Researcher: How does a small helical protein grip a surface where oily side chains lie among acids and lysines, spread over helix, strand and loop? That is the problem this site on a bacterial AsnC family transcriptional regulator poses for a 63-residue minibinder.

The target: MQHQMDDIDHKIMKLLQHDARITISQISKEISMSQPSVKERMTKLEERGIISGYNAVFNLRELNRGTTTFILVKTEHCQELIDFCKAAKEVTDLFRISGEFNYLIKVQSSSVEEIAEFQDSLVKLGPSKSHICMKNILENRVLL

The starting binder: GERARRIDELDGELKVQNRAGLQRFADFIAKDPDADPEEAARVLREAFAEADRLQVEIQRLKQ

This is the structural model for those sequences.
Amino acid sequence: MQHQMDDIDHKIMKLLQHDARITISQISKEISMSQPSVKERMTKLEERGIISGYNAVFNLRELNRGTTTFILVKTEHCQELIDFCKAAKEVTDLFRISGEFNYLIKVQSSSVEEIAEFQDSLVKLGPSKSHICMKNILENRVLL
Amino acid sequence: GERARRIDELDGELKVQNRAGLQRFADFIAKDPDADPEEAARVLREAFAEADRLQVEIQRLKQ
Repeated sequence: MQHQMDDIDHKIMKLLQHDARITISQISKEISMSQPSVKERMTKLEERGIISGYNAVFNLRELNRGTTTFILVKTEHCQELIDFCKAAKEVTDLFRISGEFNYLIKVQSSSVEEIAEFQDSLVKLGPSKSHICMKNILENRVLL
Repeated sequence: GERARRIDELDGELKVQNRAGLQRFADFIAKDPDADPEEAARVLREAFAEADRLQVEIQRLKQ
């Protein structure tokens, strides 16, 4: 018999989404289930790869990296762009996308100079357009 | 060759104009972070107008 995700698994996942530091004891109380049962379910979610990890979330403004910039690039030098972005510590995301531009880069920075230096490195790779994020309204929400 | 040298010169100018555009738009955001989206779009276009022209010329020379 296959162990599928059920309503209990979803409740556990929603509690973890709200507070990843929630303890097994606290989950047990919230869903009225024994601690061994909660632990077993969490272990199975991890073993199945449904829970793939636990990460801290950082306040980038407090780290002086509060500026997000999205850069669209149209390049014929795909591997060179990929290698450059993987080496650049200010790049948090790199996506191959459809349309006129084939890459979307997300950059976290503290100054216009950092953005400009990053963009300087892209000039030889092809046309680019930089869009400074004005407001972060909703980020990283997962549909459970 | 001469074409390659000209492209390199325009690449240098593009870096200058990209920096100027970034600074102009960043200053706008700092002053008015809740600006109307249409106004923000216009300011963005104006800030990068010269960079965009240079990019078109560079692509033309690469043809």

Modeller: Every structure and binding outcome here is computed, not measured. We compare each variant with the baseline, meaning the best design so far. Residues we name up to position 63 are the binder's, and higher numbers are the target's.

Researcher: Phe25, in the binder's first helix, only grazes the target's Met134. Give me a call on Phe25→Met: keep, cut, or indifferent?

Modeller: Keep; predicted binding improves, and Met25 joins the baseline. It lightly touches both Ile132 and Met134. A flexible side chain may suit this hydrophobic patch better than a rigid ring, though such faint contacts explain little.

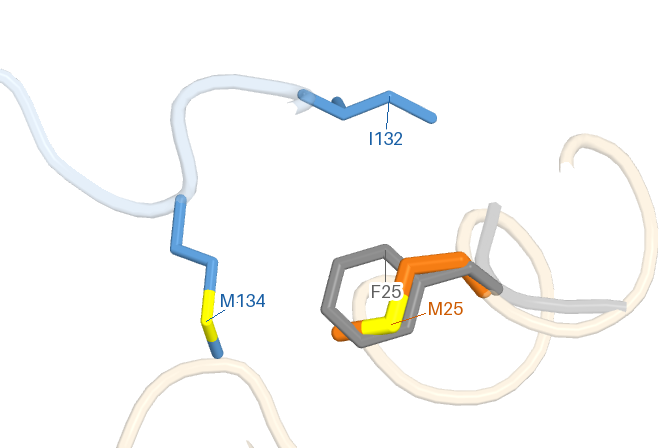
Phe25→Met near Ile132 and Met134, with the old side chain gray, the new one orange and target residues blue. Here and below, any dashes link polar atoms that lie close in one sampled model; the description keeps to bonds found in a majority of the models.

Researcher: Arg19, on the same helix, rests against Ala116 and forms a salt bridge with Asp120. With Arg19→Met, does the binder hold on any differently?

Modeller: Yes, its predicted hold weakens, so Arg19 stays. Methionine lies against Val112, Glu113 and Ala116, but that extra packing apparently cannot replace the charge pair.

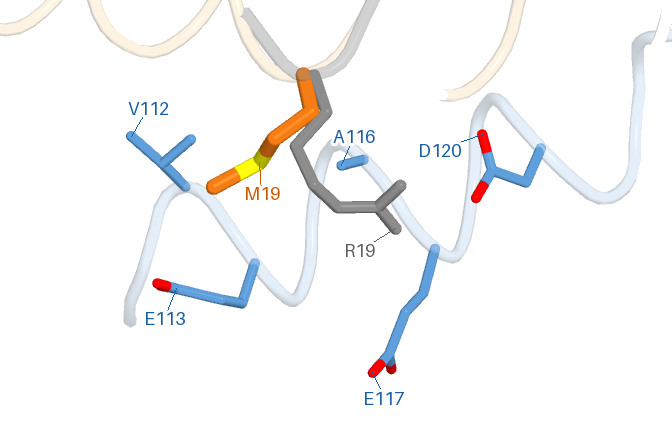
Arg19→Met among target residues Val112, Glu113, Ala116 and Asp120.

Researcher: Asn18 in the first helix sits against Gln119, and Pro33 in the loop skims Met134. Is binding preserved, improved, or reduced following Asn18→Thr and Pro33→Phe?

Modeller: Greatly reduced, by prediction. No reliable bound arrangement emerges, so there are no new contacts to interpret, and this variant alone cannot tell us which swap is responsible.

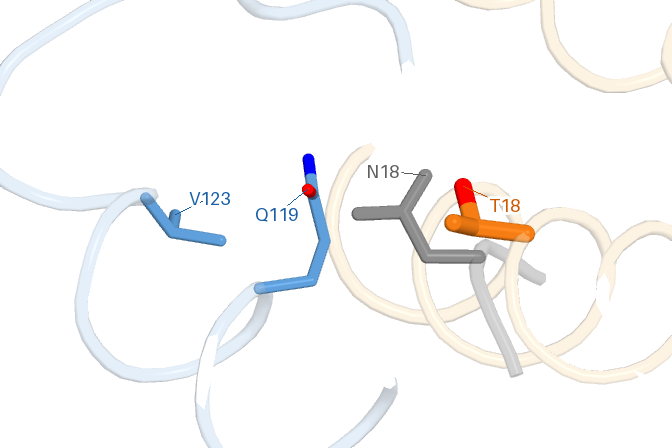
Asn18→Thr beside the target's Gln119 and Val123.

Researcher: Ile29 in the first helix covers Ile132 and Met134, while Gln55 in the second meets Pro127. Are Ile29→Tyr and Gln55→Glu likely to strengthen binding?

Modeller: No, they are predicted to weaken it sharply, and the binder cannot be placed with confidence. Tyrosine might crowd the hydrophobic patch, or glutamate might bring an unpaired charge to the proline, but both are conjecture.

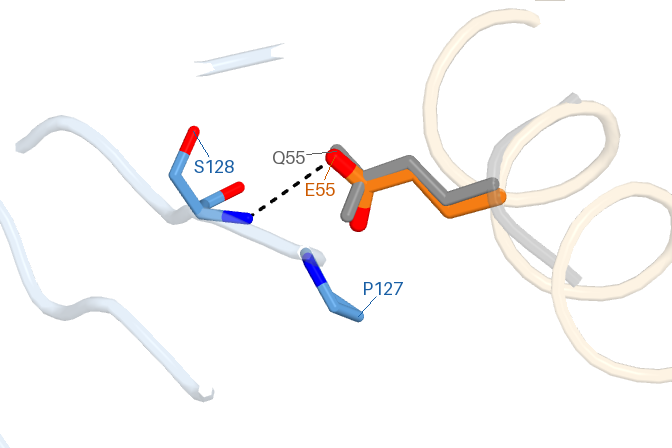
Gln55→Glu beside the target's Pro127 and Ser128.

Researcher: In the first helix, Asp11 touches Val123 and pairs with Lys124, Asn18 meets Gln119, and Met25 brushes Ile132 and Met134. Would Asp11→Glu, Asn18→Gln and Met25→Ile improve on the baseline?

Modeller: No, a predicted setback. Glu11 and Gln18 keep the same partners, Ile25 settles against Ile132, and Phe28 gains contact with Met134. Those contacts do not explain the decline.

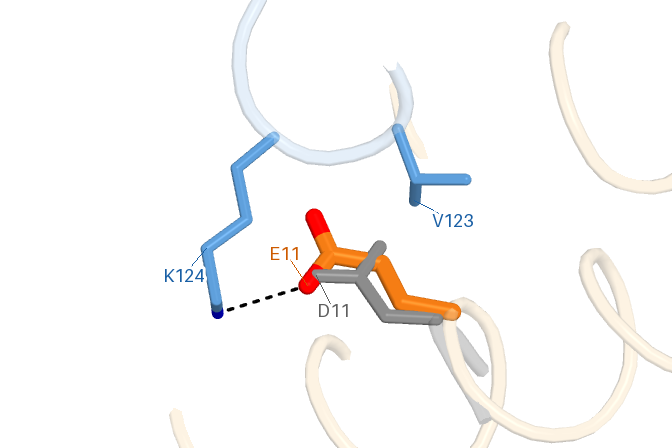
Asp11→Glu with the target's Val123 and Lys124.

Researcher: Along that helix, Asp8 and Asp11 both pair with Lys124, Asp11 also touches Val123, and Lys15 lies across Asp120 and Val123. Keep, cut, or indifferent on Asp8→Glu, Asp11→Glu and Lys15→Ile?

Modeller: Cut; modelled binding worsens. Glu8 finds no lasting partner, Glu11 retains only Val123, and Ile15 only Asp120. Losing both salt bridges to Lys124 is a plausible cause, although the swaps are not tested separately.

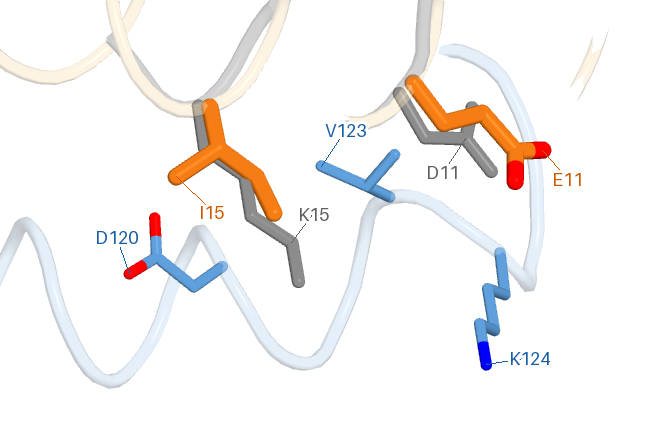
Asp11→Glu and Lys15→Ile facing the target's Asp120, Val123 and Lys124.

Researcher: Asp34 in the loop pairs with Lys135, and Asp52 in the second helix hardly reaches Lys129. Does a variant with Asp34→Glu and Asp52→Trp hold the target any differently?

Modeller: Yes, it is predicted to hold on better, and both swaps enter the baseline. Glu34 keeps the salt bridge, while Trp52 lies against Lys129. A broad ring can cover the hydrocarbon part of a lysine, which may help, but the gain belongs to the pair.

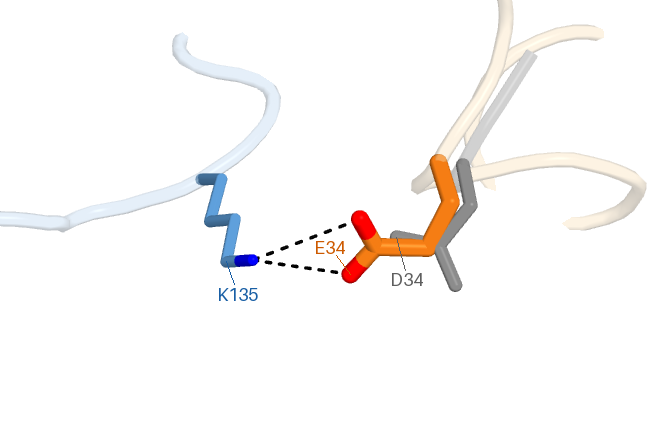
Asp34→Glu beside the target's Lys135.

Researcher: Back to Asn18, which rests on Gln119. Is binding preserved, improved, or reduced following Asn18→Thr alone?

Modeller: Greatly reduced in the prediction, again without a trustworthy bound structure. This swap could therefore account for the earlier loss alongside Pro33→Phe. Threonine branches next to the backbone, which may disturb the helix or its close fit against the target.

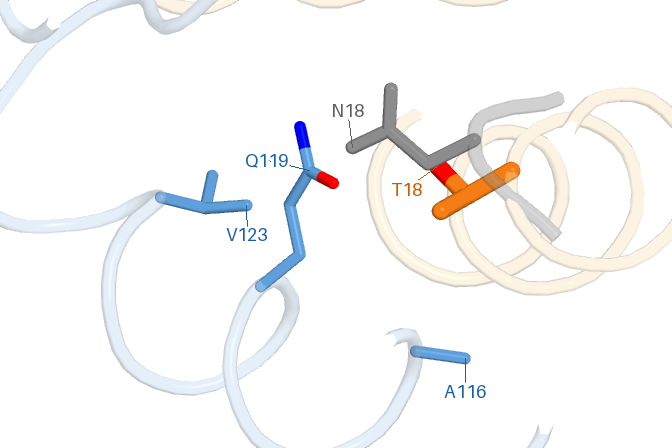
Asn18→Thr near the target's Ala116, Gln119 and Val123.

Researcher: Leu22 in the first helix nestles among Ile115, Ala116 and Ile132, and Pro33 grazes Met134. Are Leu22→Tyr and Pro33→Met likely to strengthen binding?

Modeller: No, computed binding is far weaker. Tyr22 keeps leucine's partners, adds Val112, and hydrogen-bonds to Gln119 and Ser130, while Met33 makes no stable contact. Met25 and Phe28 gain packing, but Ile29 loses Ile132, Glu34 loses Lys135, and Gln59 loses Pro127. The larger ring may shift the binder, trading established contacts for local ones.

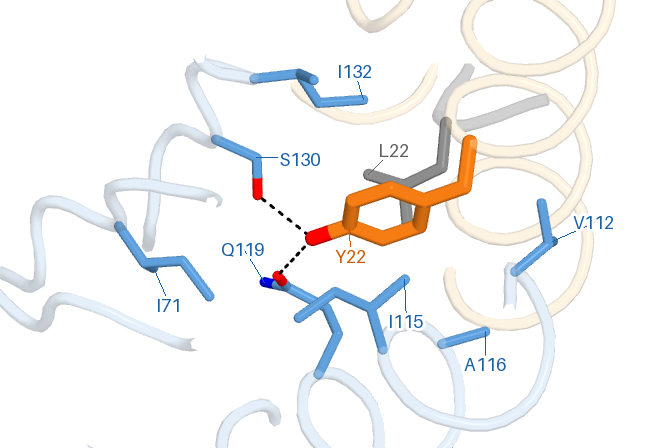
Leu22→Tyr among the target's Val112, Ile115, Ala116, Gln119, Ser130 and Ile132.

Researcher: In this baseline Asp11 touches just Val123, Glu34 pairs with Lys135, and Leu44 in the second helix skims Ser130 and His131. Would moving to Asp11→Glu, Glu34→Asp and Leu44→His improve our binder?

Modeller: Yes, a predicted improvement, and all three carry forward. Glu11 keeps Val123 and bridges to Lys124, Asp34 still pairs with Lys135, and His44 rests against His131. Trp52 also gains Phe101 and Pro127. Better coverage of the target's strand and loops may contribute, as may the longer acid at position 11, but no swap earns sole credit.

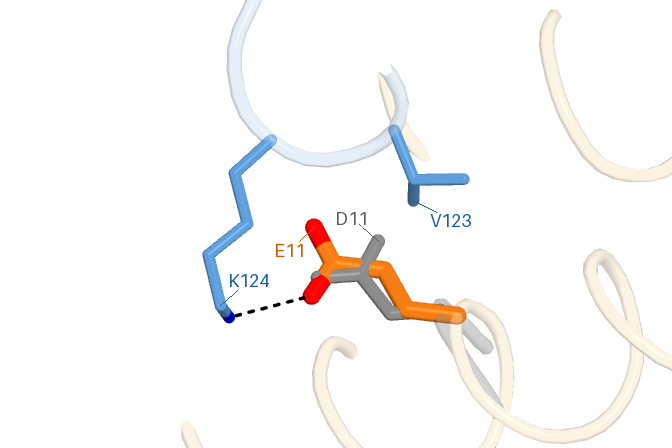
Asp11→Glu next to the target's Val123 and Lys124.

Researcher: Lys15 lies against Asp120, and Gln59, late in the second helix, against Pro127. What is your call on Lys15→Ala with Gln59→Ile?

Modeller: Cut; predicted binding falls steeply. Ala15 scarcely reaches Asp120, while Ile59 still meets Pro127. Removing a long, positive side chain beside a target acid could be costly, though losing glutamine's polar tip may matter too.

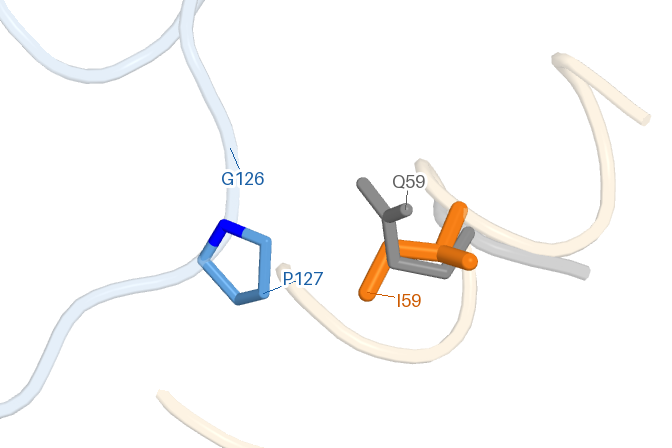
Gln59→Ile beside the target's Gly126 and Pro127.

Researcher: Arg19 now bridges to Glu113 and Asp120 and touches Ala116. Leu22 sits among Ile115, Ala116 and Ile132, and Gln59 meets Pro127. Do Arg19→Tyr, Leu22→Tyr and Gln59→Tyr change the hold?

Modeller: Yes, the modelled hold is much weaker. Tyr19 contacts Val112, Glu113 and Ala116 without salt bridges. Hydrogen bonds form from Tyr22 to Gln119 and Ser130, Tyr59 to Glu76, and His44 to the Ser130 backbone, and Phe48 reaches Ile132. However, Asp8 loses Lys124, His44 leaves His131, and Gln55 leaves Pro127. The additions probably cannot offset the lost charge pairs and altered fit.

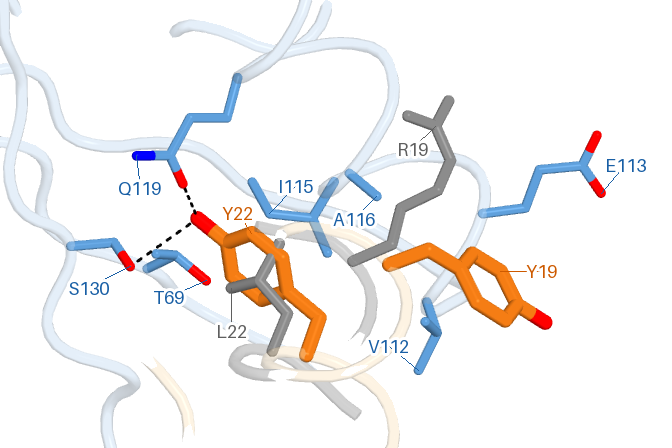
Leu22→Tyr and Arg19→Tyr near the target's Val112, Glu113, Ile115, Ala116, Gln119 and Ser130.

Researcher: Glu11 engages Val123 and Lys124, Ala40 in the second helix touches Met134, and Gln59 meets Pro127. Is binding preserved, improved, or reduced after Glu11→Asp, Ala40→Phe and Gln59→Leu?

Modeller: Predicted binding is greatly reduced. Asp11 and Phe40 keep the same partners, Leu59 only brushes Pro127, and Asp34 loses its bridge to Lys135. A ring replacing a methyl group might push the binder's loop away, though the other swaps could share the blame.

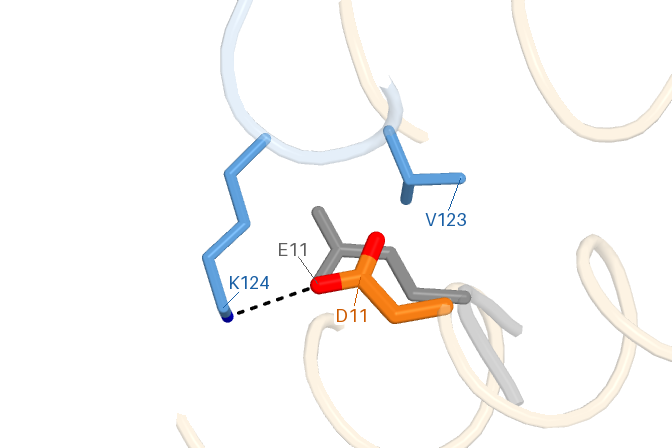
Glu11→Asp with the target's Val123 and Lys124.

Researcher: Lys15 contacts Asp120, while Gln55 rests on Pro127 and hydrogen-bonds to the Ser128 backbone. Are Lys15→Ile and Gln55→Asp likely to strengthen binding?

Modeller: No, they are expected to weaken it. Both new residues retain those contacts, but Asp8 loses its salt bridge to Lys124. That loss, or having less positive charge near Asp120, may be the reason.

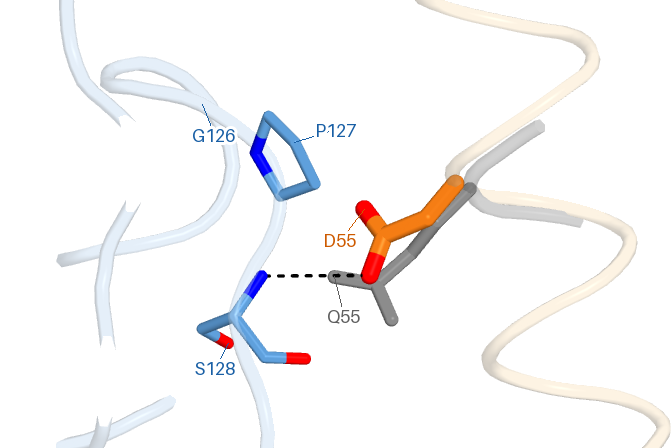
Gln55→Asp beside the target's Gly126, Pro127 and Ser128.

Researcher: Glu11 touches Val123 and pairs with Lys124, and Gln23 in the first helix leans on Val112. Would trading the baseline for Glu11→Asp with Gln23→Asp be an improvement?

Modeller: No, the prediction is a setback. Asp11 keeps both partners, but Asp23 hardly reaches Val112. The shorter side chain may give up useful packing and put negative charge near Glu113, though its effect is not isolated.

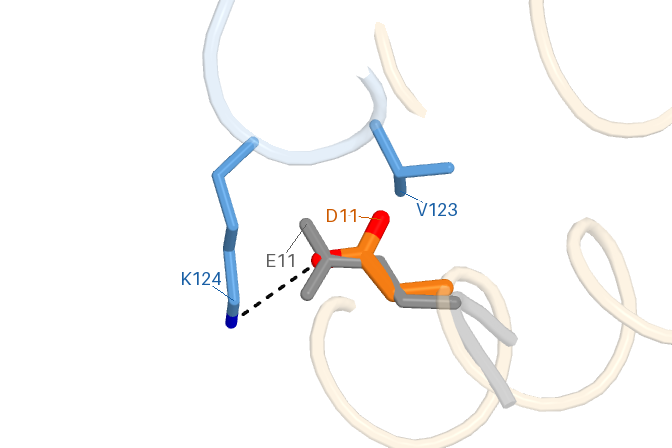
Glu11→Asp facing the target's Val123 and Lys124.

Researcher: Take Glu11 from Val123 and Lys124, Leu22 from Ile115, Ala116 and Ile132, and Asp34 from Lys135. Keep, cut, or indifferent on Glu11→Ala, Leu22→Pro and Asp34→Thr?

Modeller: Cut; computed binding is far worse. Ala11 and Thr34 have no lasting contacts, Pro22 meets only Val112 and Ile115, and Asp8 also loses Lys124. Asn18 gains a hydrogen bond to Asp120, Phe48 reaches Ile132, and Trp52 meets Ser128. The missing salt bridges and proline's tendency to break helices probably outweigh those gains.

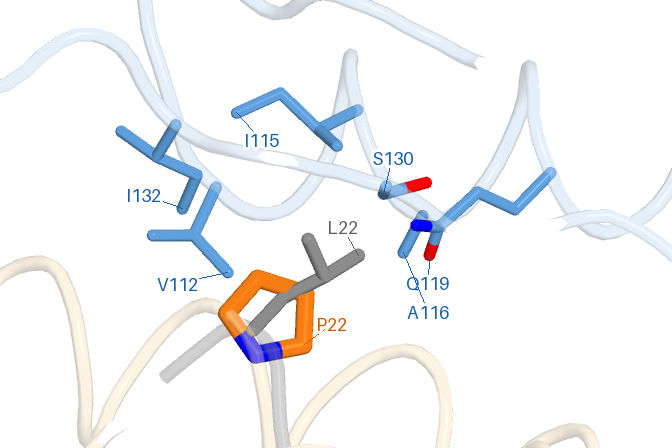
Leu22→Pro among the target's Val112, Ile115, Ala116 and Ile132.

Researcher: Trp52 spans Phe101, Pro127 and Lys129, and Gln55 contacts Pro127 and the Ser128 backbone. With Trp52→Gly and Gln55→Phe, does the binder hold on differently?

Modeller: Yes, it loses much of its predicted hold. Gly52 makes no consistent contact, and Phe55 keeps Pro127 without the hydrogen bond. Lost aromatic packing, the missing bond and glycine's loosening of the helix could all contribute.

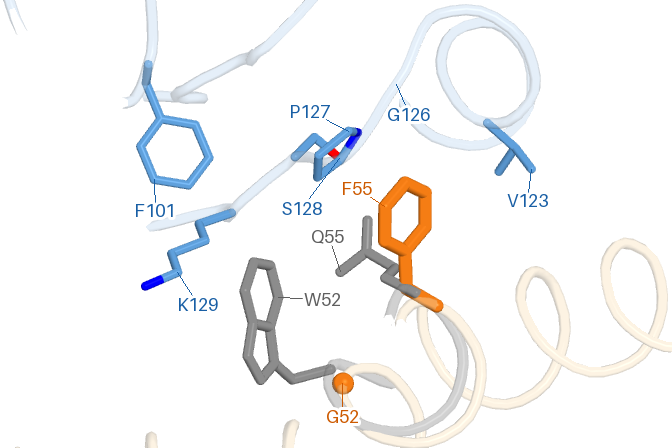
Gln55→Phe and Trp52→Gly near the target's Phe101, Pro127, Ser128 and Lys129.

Researcher: His44 lies against His131. Is binding preserved, improved, or reduced following His44→Gln?

Modeller: Preserved, by prediction, and the baseline keeps His44. Glutamine exchanges the His131 contact for a hydrogen bond to the Ser130 backbone, which suggests that either interaction serves about equally well.

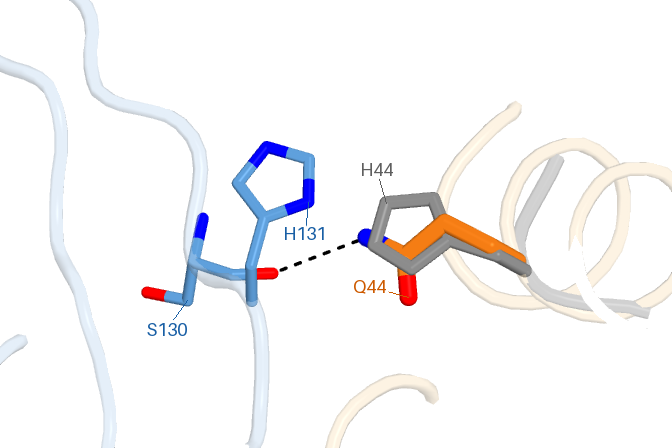
His44→Gln beside the target's Ser130 and His131.

Researcher: Which design is best overall?

Modeller: The one carrying Asp11→Glu, Phe25→Met, Leu44→His and Asp52→Trp, with position 34 back at aspartate. Its predicted binding is far better than the starting design's, and its interface is modelled with confidence.

Its sequence: GERARRIDELEGELKVQNRAGLQRMADFIAKDPDADPEEAARVHREAFAEAWRLQVEIQRLKQ

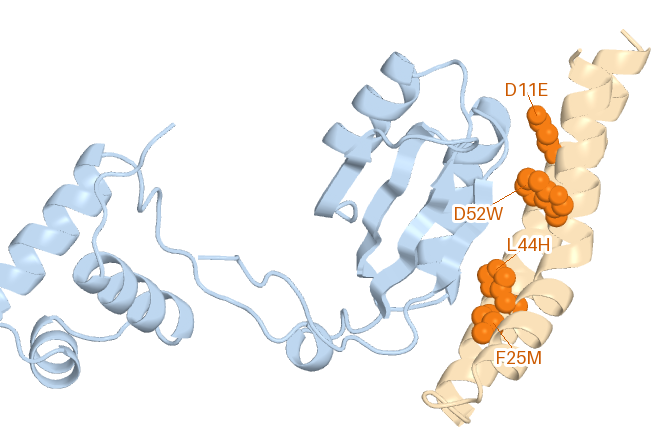
The final complex, with the target pale blue, the binder pale orange and side chains that differ from the start as orange spheres.

Researcher: So what does this target want from a binder?

Modeller: The predictions favor a hydrophobic centre of moderate bulk: Leu22 against the target's Ile115, Ala116 and Ile132, with Met25, Ile29 and a small Ala40 around its Met134. Around that they favor complementary charges, with acids at binder positions 8 and 11 for Lys124, an acid at 34 for Lys135, Lys15 near Asp120, and Arg19 bridging Glu113 and Asp120. Asn18 is preferred against Gln119, and Gln23 against Val112.

On the second helix, the favored arrangement spreads Trp52 over Phe101, Pro127 and Lys129, keeps glutamines at 55 and 59 beside Pro127, and offers histidine or glutamine at 44 to the target's strand.

The predictions argue most directly against threonine at 18 and methionine at 19, each tested alone. From combined swaps, they also caution against tyrosine or proline at 22, bulky rings at 29 or 40, and removing Lys15 or Trp52. Extra contacts tend not to improve predicted binding when they come at the cost of existing salt bridges.